# Fitting a minibinder to an actinomycete carrier domain

The site on this target, a carrier domain-containing protein from Actinomycetes, posed a problem of mixed chemistry. Its mostly helical surface set oily side chains beside polar ones and charges of both signs. A partner would have to cover the first without stranding the others away from water.

Target sequence: MLNDAHITDIVTSAIIDLLGDLHDEHDDIPLDATFAEVGLNSLMLARLVIALETEVGVDPFTGDRSIVDVHTVRELVAVYAEVAGDEQSAALAR

Starting binder, 65 residues: MSPRSRRRRARIEAIADRVWDANPELSRRSGITRRERRETLADLAMRSGLSERKVIELAEMVLAL

Every structure and binding effect described here was predicted by computation, and none was measured. Each round was built on the baseline, the best design up to that point, and compared with it. The starting binder had no reliable docked position, so its residues had no assignable contacts.

## Binder helices 2 to 4 and their loops

Round 1 put valine in place of Leu44, on binder helix 3, and isoleucine in place of Glu57, on helix 4. Relative to the baseline, predicted binding deteriorated. The variant found no dependable placement either, leaving no contacts to explain the loss.

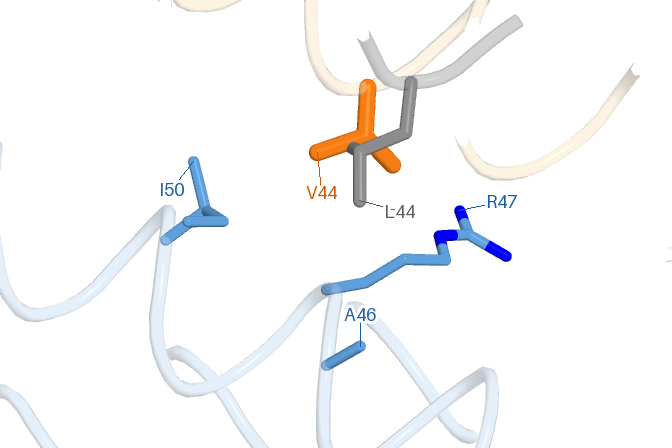
Valine in place of Leu44 near target Ala46, Arg47 and Ile50, with the old side chain gray, the new one orange and target residues blue. Here and below, any dashes link polar atoms that lie close in one sampled model; only those that persist from model to model count as bonds in the text.

Round 2 changed two binder loop residues, with methionine in place of Ile32 and isoleucine in place of Leu50. Under these changes, computed affinity went down. Both kept their oily character while changing shape, and the docking stayed uncertain.

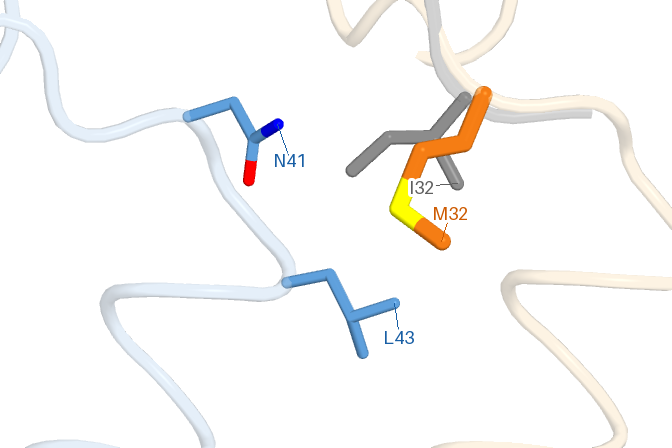
Methionine in place of Ile32 near target Asn41 and Leu43, with the old binder laid onto the new pose.

Round 3 tried tyrosine in place of Ile32 and arginine in place of Glu57, still without known contacts. Our calculations indicated that the pair disfavored complex formation. An aromatic ring in the loop and a reversed charge on helix 4 together yielded no trustworthy complex.

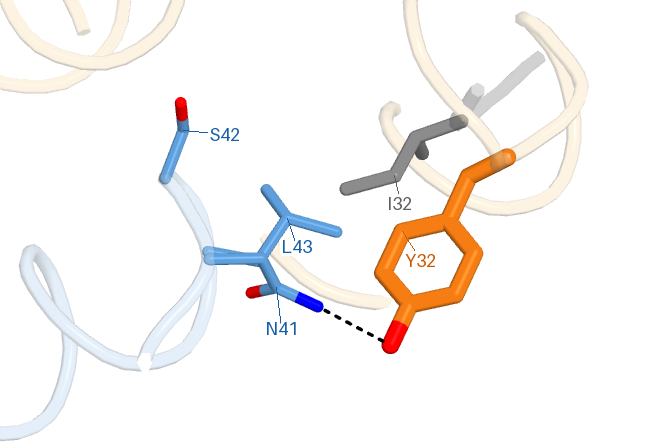
Tyrosine in place of Ile32 near target Asn41, Ser42 and Leu43.

Round 4 set alanine in place of Ser30, on binder helix 2, and arginine in place of Leu44. Predicted affinity for this variant went down. It had lost a hydroxyl and traded a hydrophobic group for a charge, but with no settled position the cause remained unclear.

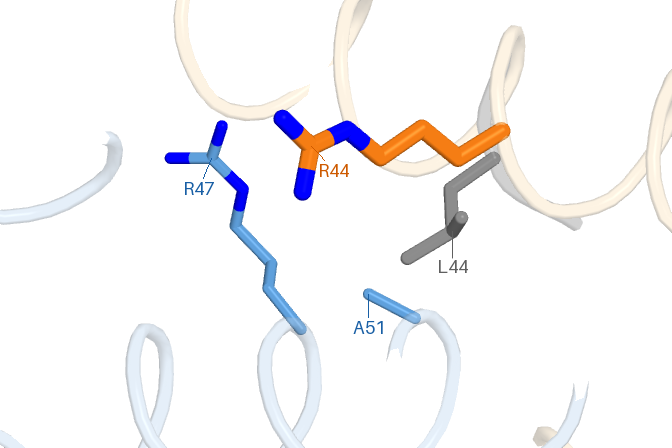
Arginine in place of Leu44 near target Arg47 and Ala51, with the old binder laid onto the new pose.

Round 5 used alanine in place of Leu44 and arginine in place of Lys54, on binder helix 4. Modelled binding deteriorated against the baseline. Again no credible interface emerged, and the starting design was kept.

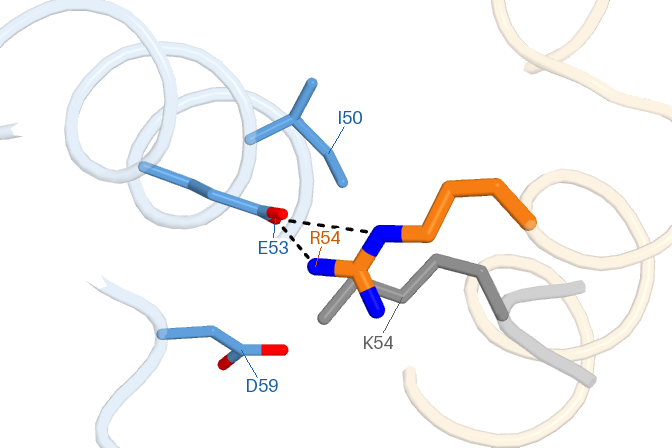
Arginine in place of Lys54 near target Ile50, Glu53 and Asp59.

Round 6 combined histidine in place of Ile32 with arginine in place of Lys54. Under this pair, predicted affinity went up, and both changes entered the baseline. The binder now had a defined position: His32 lay against target Asn41 and Leu43, while Arg54 formed salt bridges with target Glu53 and Asp59. Histidine's flat, polar ring plausibly suited a spot where an amide adjoined an oily side chain. Arg54 had also appeared in round 5, but with a different partner, so credit could not be divided.

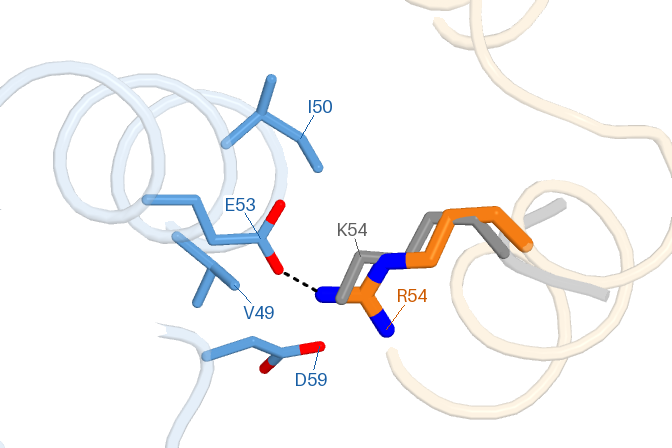
Arginine in place of Lys54 near target Val49, Ile50, Glu53 and Asp59.

## Around target Leu43 and the acidic edge

Round 7 put valine in place of Arg37, a helix 3 residue that grazed target Leu43, and glutamate in place of Arg54, the partner of target Glu53 and Asp59. Our calculations indicated that these changes strongly disfavored complex formation. The defined position was lost. Repulsion between Glu54 and the target's acids was a likely cause, though Val37 may have contributed.

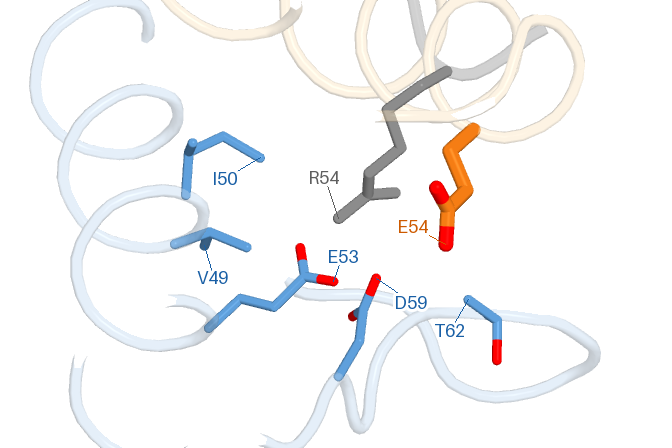
Glutamate in place of Arg54 near target Val49, Ile50, Glu53, Asp59 and Thr62.

Round 8 tried phenylalanine in place of Arg37, at the fringe of target Leu43, and arginine in place of Glu57, which had no consistent target contact. Predicted affinity went up sharply, and both changes were carried forward. Phe37 only brushed Leu43, and Arg57 only brushed target Thr62, too little to explain so large a gain. A more favorable charge near the target's acids may have helped, although Arg57 had been part of a losing pair in round 3, before any docking was established.

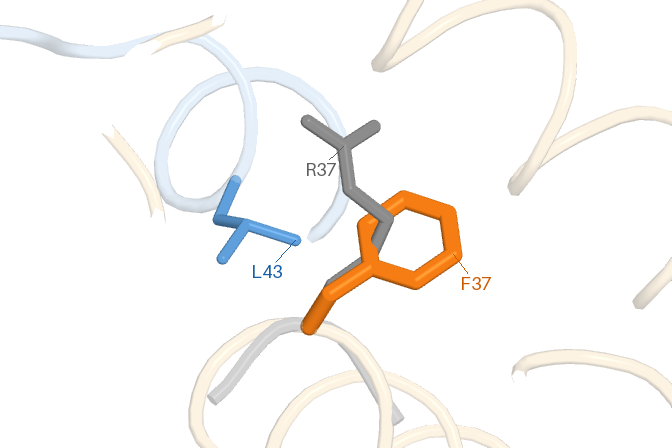
Phenylalanine in place of Arg37 beside target Leu43.

Round 9 introduced tyrosine in place of Phe37, which lightly touched target Leu43, and isoleucine in place of Thr40, which rested on it. Relative to the baseline, computed binding deteriorated severely. No reliable complex remained. The added hydroxyl or the bulkier residue at position 40 may have fitted poorly around that leucine.

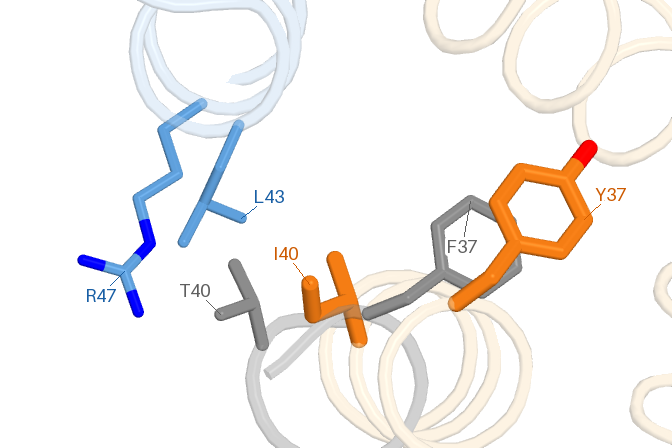
Isoleucine in place of Thr40 and tyrosine in place of Phe37 near target Leu43 and Arg47.

Round 10 placed glutamine in place of Thr40 and isoleucine in place of Leu41; the old residues met target Leu43 closely and marginally, respectively. Under these changes, modelled affinity went down steeply. The docking became uncertain. Both replacements tried for Thr40 were larger, hinting at limited room, but neither was tested alone.

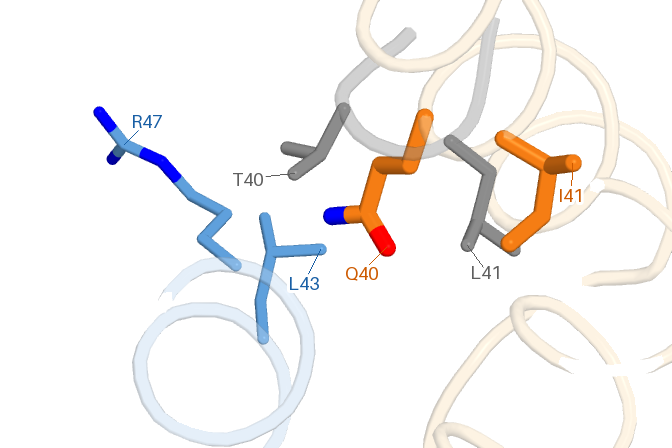
Glutamine in place of Thr40 and isoleucine in place of Leu41 near target Leu43 and Arg47.

## Around target Ile50 and Val68

Round 11 put glutamine in place of Leu44, which packed against target Ala46, Arg47 and Ile50, and tryptophan in place of Leu50, which also leaned on Ile50. Our calculations indicated that the pair heavily disfavored complex formation. The binder no longer docked convincingly. Burying an amide against hydrocarbon is costly, and the large indole may have crowded the same patch.

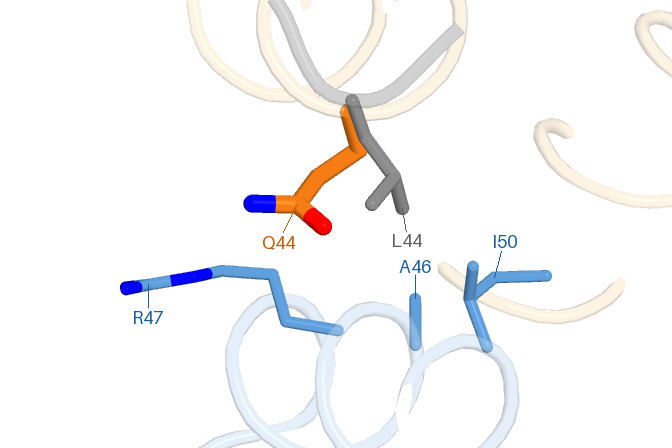
Glutamine in place of Leu44 near target Ala46, Arg47 and Ile50, with the variant laid onto the earlier design's pose.

Round 12 tried methionine in place of Leu50, the loop contact with target Ile50, and valine in place of Ala64, which skimmed target Val68 from helix 4. Predicted affinity went down markedly. No secure placement survived, although both changes were hydrophobic. Shape may have mattered: methionine is more flexible than leucine, and valine is bulkier and less suited to a helix than alanine.

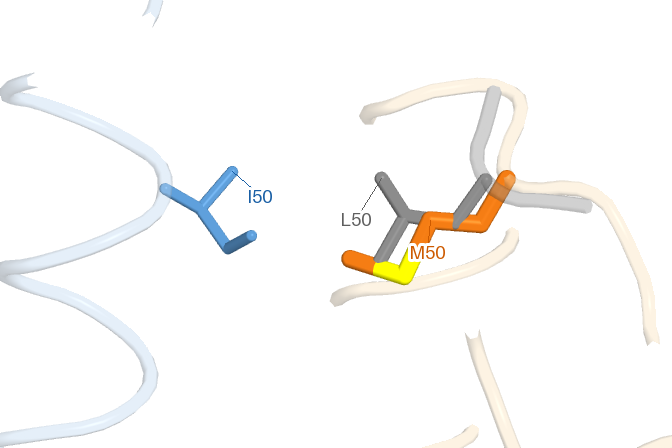
Methionine in place of Leu50 beside target Ile50.

Round 13 used tyrosine in place of Met61 and isoleucine in place of Leu65. Met61 had lain on target Ala46 and Ile67, and the terminal Leu65 had nestled among target Ser42, Leu45, Ile67 and Val68. Against the baseline, predicted binding deteriorated greatly. The complex lost definition, perhaps because a rigid ring or a shifted branch point could not follow this surface.

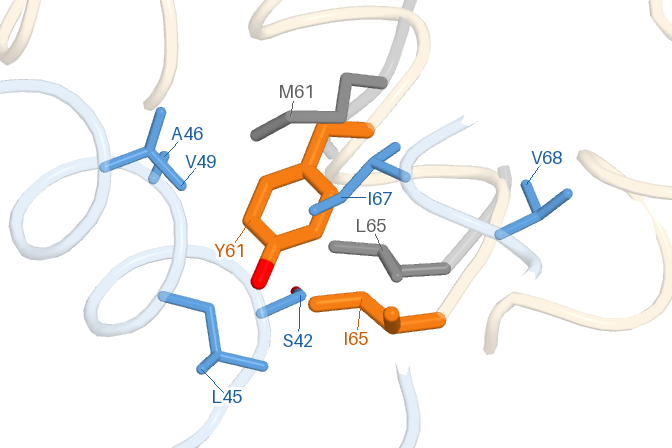
Isoleucine in place of Leu65 and tyrosine in place of Met61 near target Ser42, Leu45, Ala46, Val49, Ile67 and Val68.

## Helix 4 and its neighbors

Round 14 put leucine in place of Ala16, a helix 1 residue with no regular target contact, and lysine in place of Arg54, which paired with target Glu53 and Asp59. Under these changes, computed affinity went up, and both joined the baseline. Lys54, the original residue, kept those salt bridges, suggesting that either positive side chain could serve. Leu16 still made no lasting contact, while binder Leu41 now packed against target Leu43. An indirect adjustment of the binder's helices was possible but unproven.

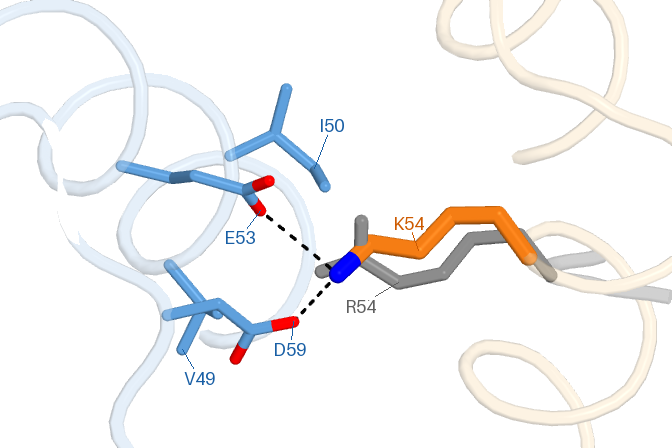
Lysine in place of Arg54 near target Val49, Ile50, Glu53 and Asp59.

Round 15 tried lysine in place of Leu58, which covered target Ala46 and Ile50, and histidine in place of Leu65, which sat among target Ser42, Leu45, Ile67 and Val68. Our calculations indicated that this strongly disfavored complex formation. No dependable position was found. Charged or polar groups probably could not repay the cost of leaving water for these largely oily surfaces.

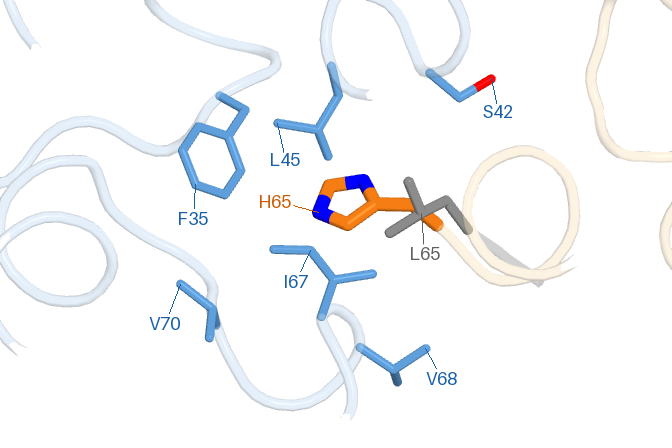
Histidine in place of Leu65 near target Phe35, Ser42, Leu45, Ile67, Val68 and Val70.

Round 16 set phenylalanine in place of Leu44 and methionine in place of Leu58. Both leucines had packed on target Ala46 and Ile50, and Leu44 also on target Arg47. Predicted affinity went down. The binder stayed docked, but Phe44 lost Ala46, while Met58 and binder Leu41 picked up target Arg47. Binder Arg57 gained a salt bridge with target Glu53, yet His32 lost its packing on target Asn41, and Lys54 its bridge to target Asp59. The binder's own Arg47 also approached target Arg47. The new side chains apparently shifted the interface, exchanging useful contacts and bringing like charges together.

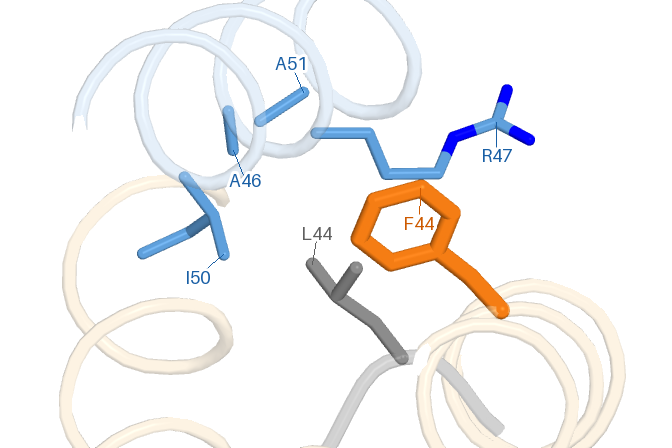
Phenylalanine in place of Leu44 near target Ala46, Arg47, Ile50 and Ala51.

## What the target wanted

The best design came from round 14. It differed from the start by Leu16, His32, Phe37 and Arg57, had a confidently modelled interface, and was predicted to bind far better.

Final binder: MSPRSRRRRARIEAILDRVWDANPELSRRSGHTRREFRETLADLAMRSGLSERKVIRLAEMVLAL

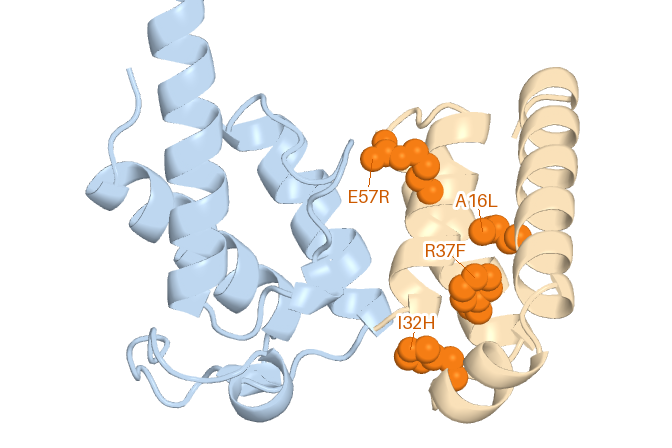
The whole final complex, with the target pale blue, the binder pale orange and side chains that differ from the start as orange spheres.

The predictions favored an aliphatic center: binder Leu44, Leu50 and Leu58 around target Ile50, Met61 on target Ala46, Val49 and Ile67, Val62 on target Ser42 and Leu43, and Leu65 among target Ser42, Leu45, Ile67 and Val68. Binder Glu36, Thr40 and Leu41 further enclosed target Leu43.

At the edges, they favored His32, which packed on target Asn41 and Leu43 and hydrogen-bonded to Ser42, and lysine or arginine at position 54, facing target Glu53 and Asp59. Arg57, resting on target Thr62, was favored together with Phe37.

The calculations argued against an acid at position 54, polar groups in the oily center, larger residues at position 40, and even modest reshaping of the contacting leucines. Because every change came with a partner, these preferences remained inferences about individual positions.